The starting design is a 118-residue nanobody modelled against a MarR family winged helix-turn-helix transcriptional regulator from Tsukamurella. All structures and binding effects described here are computed, not measured.

Target: MPTENPDEVWSLLVHAVIDSRSDWRRAVVERTGLPFSRLRALKRLDRYGSLTLKELAALADMDAPAATVAVNDLQSRGHVERTVSPEDRRAKVVTITDSGRAVIDAMASVEDPAPPAIRSLPPGELARLAELARALAG

Starting nanobody: QVQLQESGGGLVQAGGSLRLSCAASGTSFRIGPVGWYRQAPGKERELVAGINSRGITLYADSVKSRFTISRDNAKNTVYLQMNSLKPEDTAVYYCAAILRGGLDYEYWGQGTQVTVSS

In silico complex, binder last:
């Protein structure tokens, strides 16, 4: 057997995880009607409360144009609102609505079971995979 | 387990400088957004500065122009350069990060003490 290339092994792992996550991601999008960028923005607003557009961009890992598009879309759907900041009357903040929180609850209800490839592993191979995964994580 | 390790705290005279580092270990994954927070005794923890994977930065008004946040993605490390330190900056400083692509999991360091004497 040729010696395994670490970069190729890494690529295999990345593809396996992305492919296995496709069903869950699709289910979340179907359940919520929102792409993941919108869900990320909502989760940040739920977590941190009212945020300026710049704060949301930073916390949701977006650039400024992407954050503007996301907030406009969420506002048009009723999931967020813009209000005047109590600390600075010239500043607007974005706040999640009850409708937006319901989206987060819907996302949380989507099951995320291990993919069939993992569930079908013999117990010994599953134990070995767990050892390797812990080594990679820790 | 993902661990964040702050370093660079200490005692410094007013007007001095410190550079804090926040290094992520225990993962091959890149960190996404990182924030530096501080908590003075009897006060709530407050965001001081943040930087995301796209380079978008933000700063609390109280530290703007004096503090600079930066990141080295190859080292999974974020830095906070603190200049012109004031006694009001005395606090325990914590970093917090989300792994890139993550929705929910926020990781916190144990904190590093910064003390600014008059």
């Amino acid at each position: 057997m040729p010696t395994e290339n670490p970069d190729e092994v890494w690529s295999l792992l990345v593809h396996a995880v992305i492919d296995s996550r496709s069903d869950w991601r699709r289910a979340v999008v179907e359940r919520t009607g929102l792409p993941f960028s919108r869900l990320r923005a909502l989760k940040r607003l739920d977590r941190y409360g009212s945020l300026t557009l710049k704060e949301l961009a930073a916390l949701a890992d977006m650039d400024a144009p992407a954050a503007t598009v996301a907030v406009n879309d969420l506002q048009s759907r009723g999931h967020v609102e813009r209000t005047v900041s109590p600390e600075d009357r010239r500043a607007k903040v974005v706040t999640i609505t009850d409708s937006g929180r319901a989206v987060i609850d819907a996302m949380a209800s989507v099951e995320d079971p291990a993919p069939p490839a993992i569930r079908s592993l013999p117990p010994g191979e599953l134990a070995r995979l767990a050892e390797l995964a812990r080594a990679l994580a820790g | 387990q993902v661990q964040l390790q702050e370093s660079g705290g200490g005692l410094v005279q007013a007007g001095g400088s410190l550079r804090l580092s926040c290094a992520a270990s225990g993962t091959s994954f890149r960190i996404g957004p990182v924030g530096w927070y501080r908590q003075a005794p009897g006060k709530e923890r407050e965001l001081v500065a943040g930087i995301n994977s796209r380079g978008i930065t933000l700063y609390a008004d109280s530290v703007k122009s004096r503090f600079t946040i930066s990141r080295d993605n190859a080292k999974n490390t974020v830095y906070l350069q603190m200049n012109s330190l004031k006694p009001e900056d005395t606090a325990v400083y914590y970093c917090a990060a989300i792994l890139r692509g993550g929705l929910d999991y926020e990781y916190w360091g144990q904190g590093t003490q910064v003390t600014v004497s008059s």

Numbering is sequential along each chain, with no antibody scheme. The nanobody's CDR2 lies against the target's Lys54–Ala60 helix and the acidic Asp61–Met62–Asp63 loop. From CDR3, Leu103 reaches target Phe36, Arg40 and Met107. Each candidate mutates the reference, meaning the best nanobody so far.

## Candidate 1

Leu58 rests on target Glu55 and Ala58, Arg100 grazes target Asp61, and Asp104 forms a salt bridge with target Lys43. What does Leu58Gln + Arg100Thr + Asp104Ile do?

It is predicted to diminish binding greatly. No reliable pose emerges, but losing both a charge pair and a nonpolar contact could explain the drop.

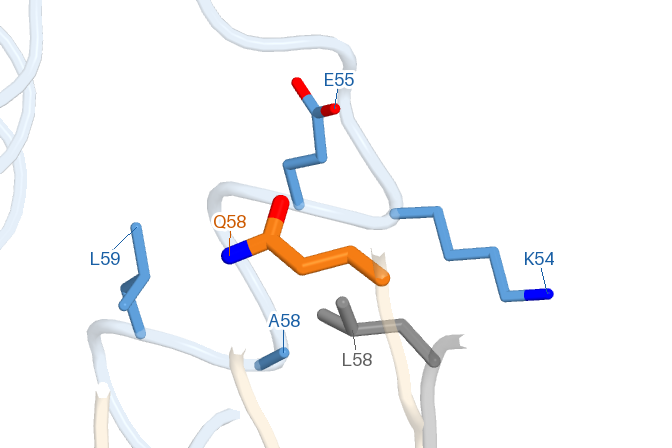
Leu58Gln near target Lys54, Glu55, Ala58 and Leu59, with the old side chain gray, the new one orange and the target blue. These views use one predicted model apiece and draw its polar contacts as dashes; the discussion ignores those that don't recur across predictions.

## Candidate 2

Gly26 skims the target's C-terminus, while Leu103 sits against target Phe36, Arg40 and Met107. How does Gly26Ile + Leu103Phe fare?

It is predicted to be tolerated, and the reference stays. Ile26 finds no lasting partner. Phe103 adds target Leu39 and Lys43, but Asp104 stops packing against that lysine, perhaps offsetting the gain.

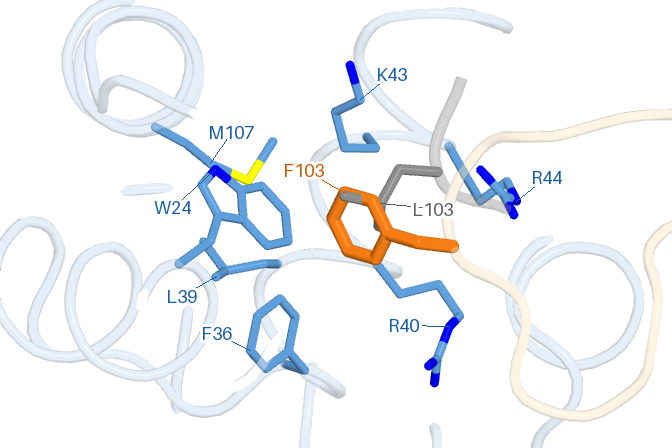
Leu103Phe among target Phe36, Leu39, Arg40, Lys43 and Met107.

## Candidate 3

Phe29 leans on target Trp10, and Leu103 occupies the patch around target Phe36. What follows from Phe29Leu + Leu103Ile?

Expected affinity is about the same, and neither mutation is kept. Leu29 leaves the tryptophan, suggesting that contact is dispensable. Ile103 adds target Leu39 but loses a backbone hydrogen bond to target Arg44.

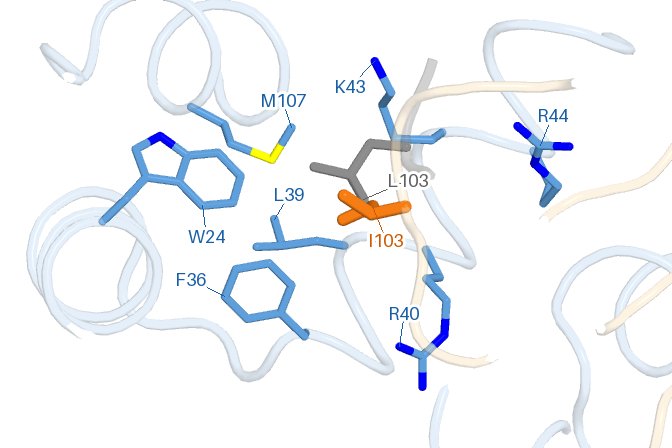
Leu103Ile among target Phe36, Leu39, Arg40, Arg44 and Met107.

## Candidate 4

Phe29 meets target Trp10, Leu58 meets target Glu55 and Ala58, and Asp104 pairs with target Lys43. What about Phe29His + Leu58Thr + Asp104Gly?

This is expected to hurt binding. The complex cannot be placed confidently, though, as in candidate 1, the salt-bridging aspartate is gone and position 58 is more polar. Either might contribute.

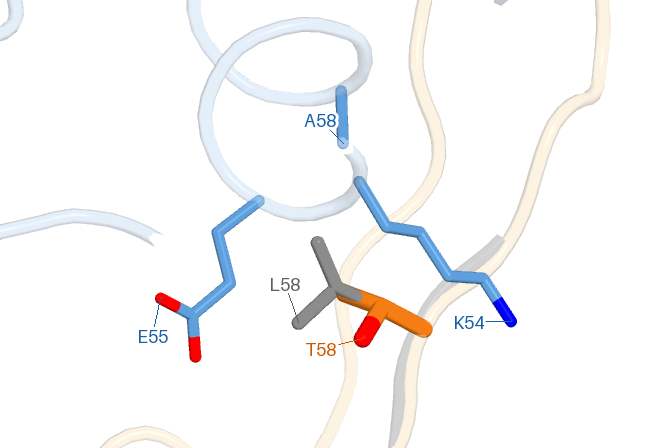
Leu58Thr, overlaid on the earlier pose, near target Lys54, Glu55 and Ala58.

## Candidate 5

Ser28 brushes target Trp10 and Leu136, and Arg54 forms a salt bridge with target Asp63. What does Ser28Ile + Arg54Phe do?

It is predicted to boost binding and becomes the reference. Phe54 lies along target Asp61, Met62 and Asp63, while Ile28 replaces Phe29 against target Trp10. Broad ring packing may be worth more than an exposed charge pair, although the two mutations cannot be separated.

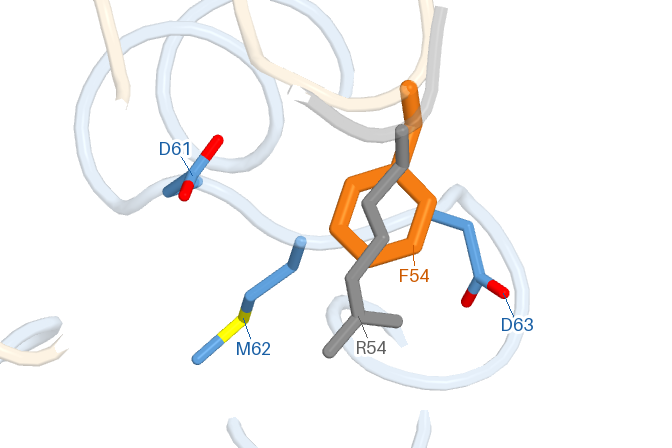
Arg54Phe beside target Asp61, Met62 and Asp63.

## Candidate 6

Gly32 just reaches target Asp61, and Tyr105 has no consistent partner. How does Gly32His + Tyr105Asn compare?

It is predicted to be tolerated but is not adopted. Neither new side chain engages the target steadily, which probably explains the indifference.

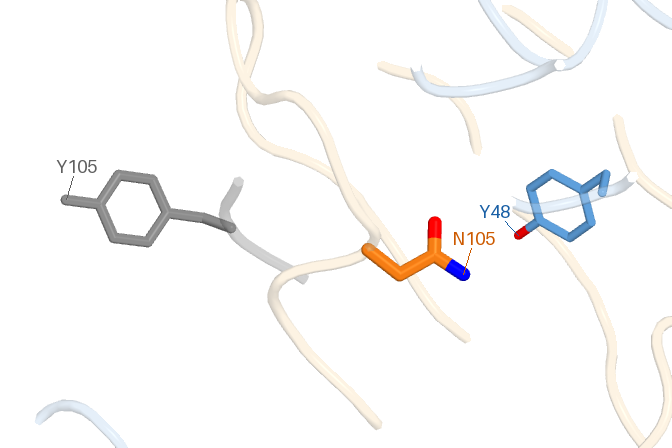
Tyr105Asn near target Tyr48, with the old binder overlaid on the new pose.

## Candidate 7

Gly32 and Pro33 lie by target Asp61, and Ile56 contacts target Lys54, Ala58 and Asp63. What comes of Gly32Leu + Pro33Val + Ile56Pro?

It is expected to reduce affinity sharply. With no trustworthy pose, the cause is uncertain. Proline may distort CDR2, or leucine may crowd CDR1.

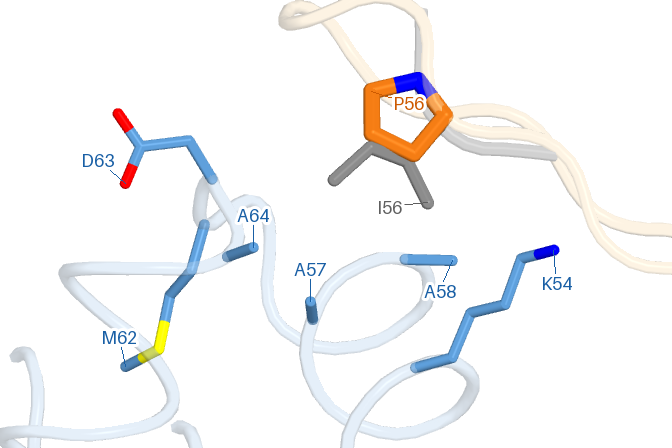
Ile56Pro near target Lys54, Ala57, Ala58 and Asp63.

## Candidate 8

Pro33 touches target Asp61; Leu58 touches target Glu55, Ala58 and Leu59; Leu103 now touches target Phe36, Leu39 and Arg40. How does Pro33Ile + Leu58Phe + Leu103Met fare?

It is expected to enhance affinity, and all three mutations carry forward. Ile33 spans target Leu59 through Asp61, Phe58 retains target Glu55 and Leu59, and flexible Met103 adds target Lys43 and Met107. Fuller nonpolar packing plausibly helps, even though Ile28 leaves target Trp10.

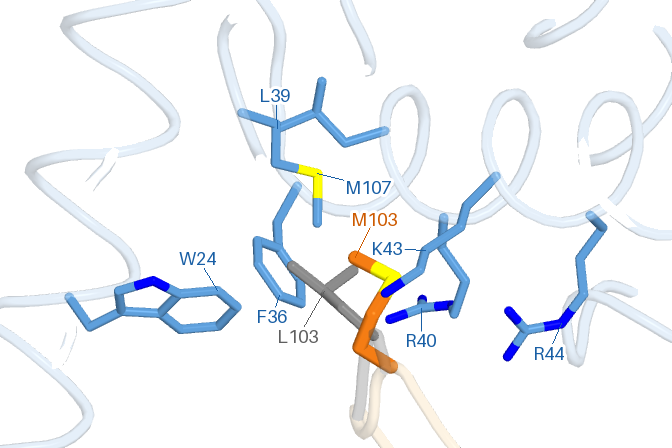
Leu103Met among target Phe36, Leu39, Arg40, Lys43 and Met107.

## Candidate 9

Ile56 covers target Lys54, Ala57, Ala58 and Asp63, while Gly101's backbone hydrogen-bonds to target Arg25 and Arg40. What does Ile56Asp + Gly101Leu do?

It is predicted to be severely damaging. Asp56 keeps only target Ala58, and Leu101 loses both hydrogen bonds. A carboxylate probably suits the acidic neighborhood poorly, and leucine may disfavor a backbone shape that glycine permits.

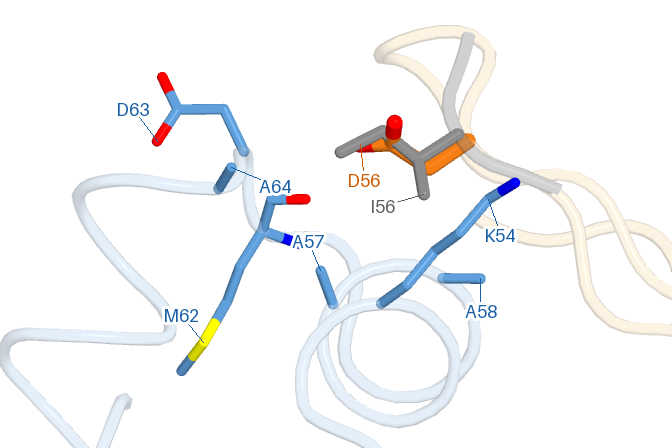
Ile56Asp near target Lys54, Ala57, Ala58 and Asp63.

## Candidate 10

Ser53 hydrogen-bonds to target Asp61, while Ile98 and Arg100 graze target Arg44 and Asp61, respectively. What follows from Ser53Arg + Ile98Val + Arg100Lys?

It is predicted to be advantageous and becomes the reference. Arg53 keeps the backbone hydrogen bond to target Asp61 and adds packing and a salt bridge there. That seems the likeliest cause, since Val98 and Lys100 stay peripheral, but it is not tested alone.

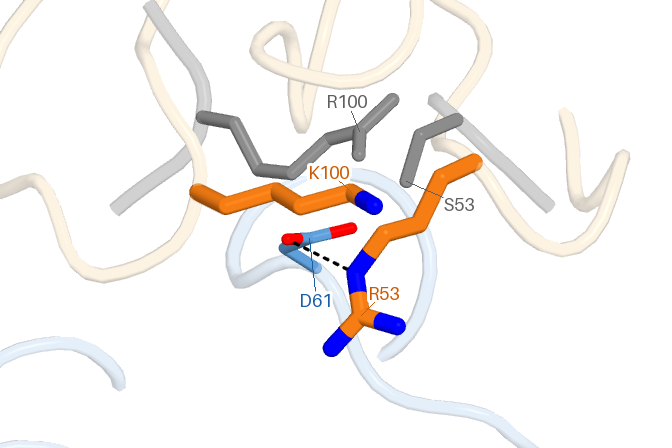
Ser53Arg and Arg100Lys around target Asp61.

## Candidate 11

Ile56 bridges the target's helix and acidic loop, Phe58 rests on target Glu55 and Leu59, and Val98 skims target Arg44. How does Ile56Ala + Phe58Leu + Val98Tyr compare?

It is expected to hurt binding badly. Tyr98 gains target Arg44 and Arg47, and Leu58 regains target Ala58. However, Ala56 touches only that alanine, and Gly101 loses its bond to target Arg25. These losses apparently outweigh the gains.

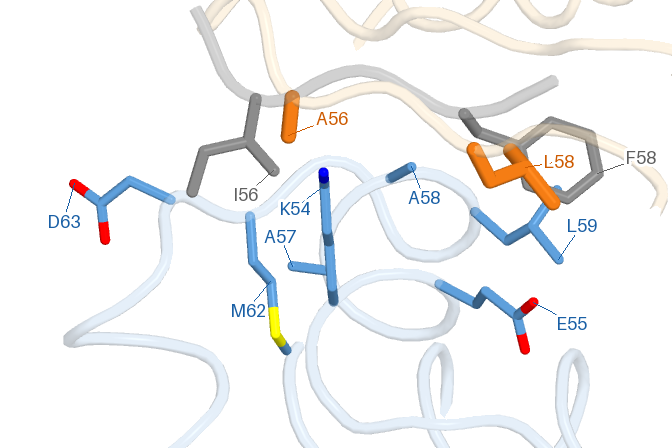
Ile56Ala and Phe58Leu near target Lys54, Glu55, Ala58 and Leu59.

## Candidate 12

Ile33 covers target Leu59 through Asp61, and Ile56 covers target Lys54, Ala57, Ala58 and Asp63. What about Ile33Phe + Ile56Val?

Predicted binding hardly changes, so the reference stands. Phe33 shifts to target Ala58 and Leu59, and Val56 gives up only target Asp63. Valine's branching, like isoleucine's, may preserve the fit against the helix.

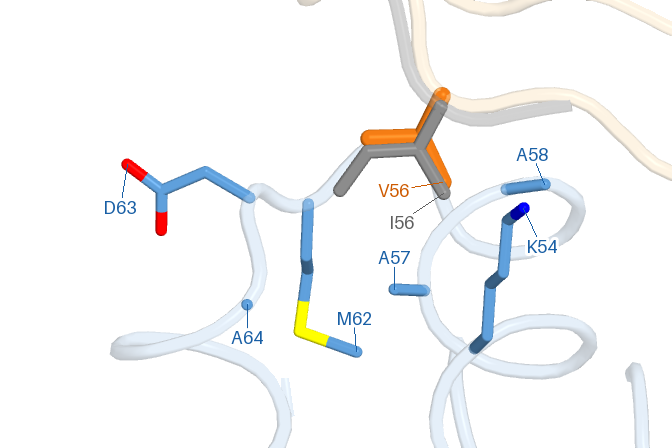
Ile56Val near target Lys54, Ala57, Ala58 and Asp63.

## Candidate 13

Ile56 spans helix and loop, Thr57 brushes target Lys54 and Ala58, and Tyr59 has no regular contact. What does Ile56Ala + Thr57Phe + Tyr59Thr do?

It is predicted to diminish binding. Ala56 loses target Lys54 and Asp63, the other replacements add nothing, and Arg53 loses its backbone bond to target Asp61. A smaller residue at 56 may leave CDR2 less well seated.

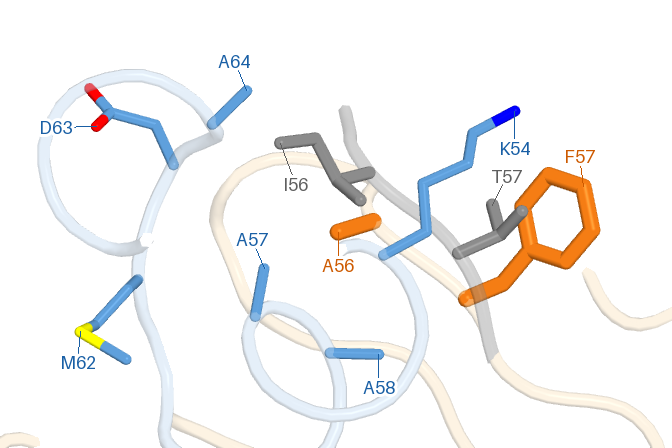
Ile56Ala and Thr57Phe near target Lys54, Ala57, Ala58 and Asp63.

## Candidate 14

Arg53 and Phe54 hold the target's acidic loop, and Met103 fills the patch around target Phe36. What comes of Arg53Ile + Phe54Leu + Met103Leu?

It is expected to reduce affinity greatly, and no dependable pose results. Leu103 served in earlier references, so suspicion falls mainly on the lost charge and ring in CDR2.

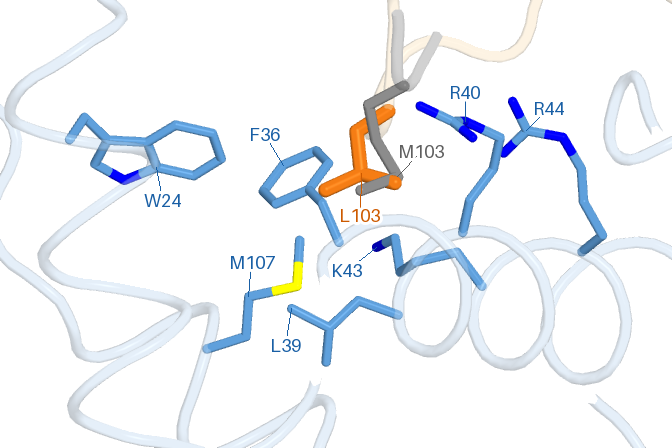
Met103Leu among target Phe36, Leu39, Arg40, Lys43 and Met107.

## Candidate 15

Gly32 grazes target Asp61, Ile56 reaches from target Lys54 to Asp63, and Gly102's backbone bonds to target Arg40. How does Gly32Ile + Ile56Leu + Gly102Ala fare?

It is predicted to be damaging. Ile32 presses against target Asp61 and Ala102 keeps the bond, but Leu56 loses target Lys54 and Arg53 loses its backbone bond. Shape at 56 may therefore matter as well as hydrophobicity.

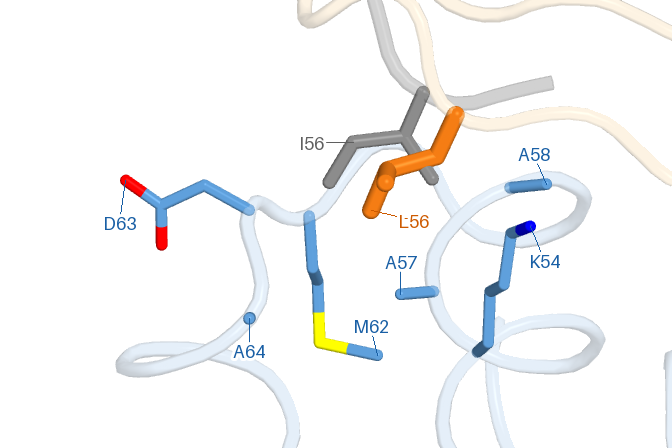
Ile56Leu near target Lys54, Ala57, Ala58 and Asp63.

## Candidate 16

Ile33 lies on target Leu59 through Asp61, Asn52 hydrogen-bonds to the backbone of target Ala57 and Met62, and Val98 skims target Arg44. What follows from Ile33Val + Asn52His + Val98Glu?

It is predicted to diminish binding steeply. No pose is reliable enough to show why, but the bulkier histidine may be unable to reproduce asparagine's hydrogen bonds.

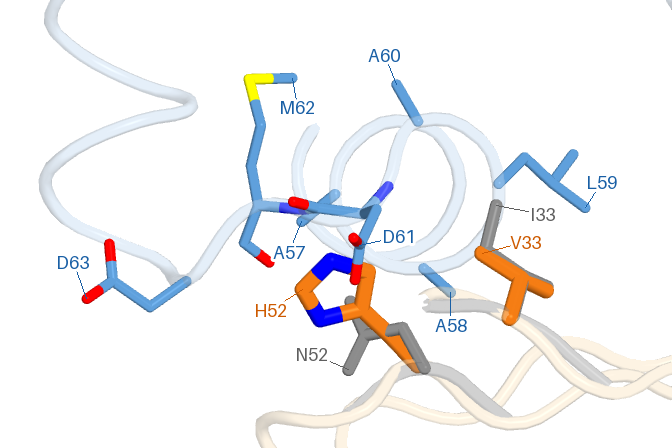
Asn52His and Ile33Val, overlaid on the earlier pose, near target Ala57 through Asp63.

## What the predictions favor

The best design is candidate 10, which carries Ser28Ile + Pro33Ile + Ser53Arg + Arg54Phe + Leu58Phe + Ile98Val + Arg100Lys + Leu103Met. It is predicted to bind far better than the start, with moderate confidence in its interface.

Best nanobody: QVQLQESGGGLVQAGGSLRLSCAASGTIFRIGIVGWYRQAPGKERELVAGINRFGITFYADSVKSRFTISRDNAKNTVYLQMNSLKPEDTAVYYCAAVLKGGMDYEYWGQGTQVTVSS

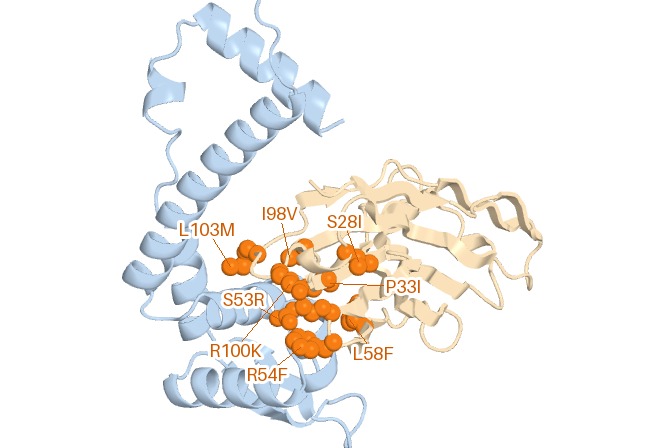
The whole complex, with the target pale blue, the binder pale orange and side chains that differ from the start as orange spheres.

Because mutations always came in groups, preferences at single positions are inferences. Around the target's acidic loop and preceding helix, the predictions favor Asn52 for hydrogen bonds to the target backbone, a positive Arg53 facing target Asp61, an aromatic residue at 54, and isoleucine or valine at 56. Sizable nonpolar residues at binder positions 33 and 58 cover target Leu59.

In CDR3, they favor Gly101 for backbone bonds to target arginines, a large hydrophobic residue such as methionine at 103, and an acidic residue at 104 facing target Lys43. Binder positions 26, 29 and 105 appear more permissive. The predictions disfavor combinations that put alanine, aspartate, proline or leucine at 56, add bulk at 52 or 101, or remove the charges at 53 or 104.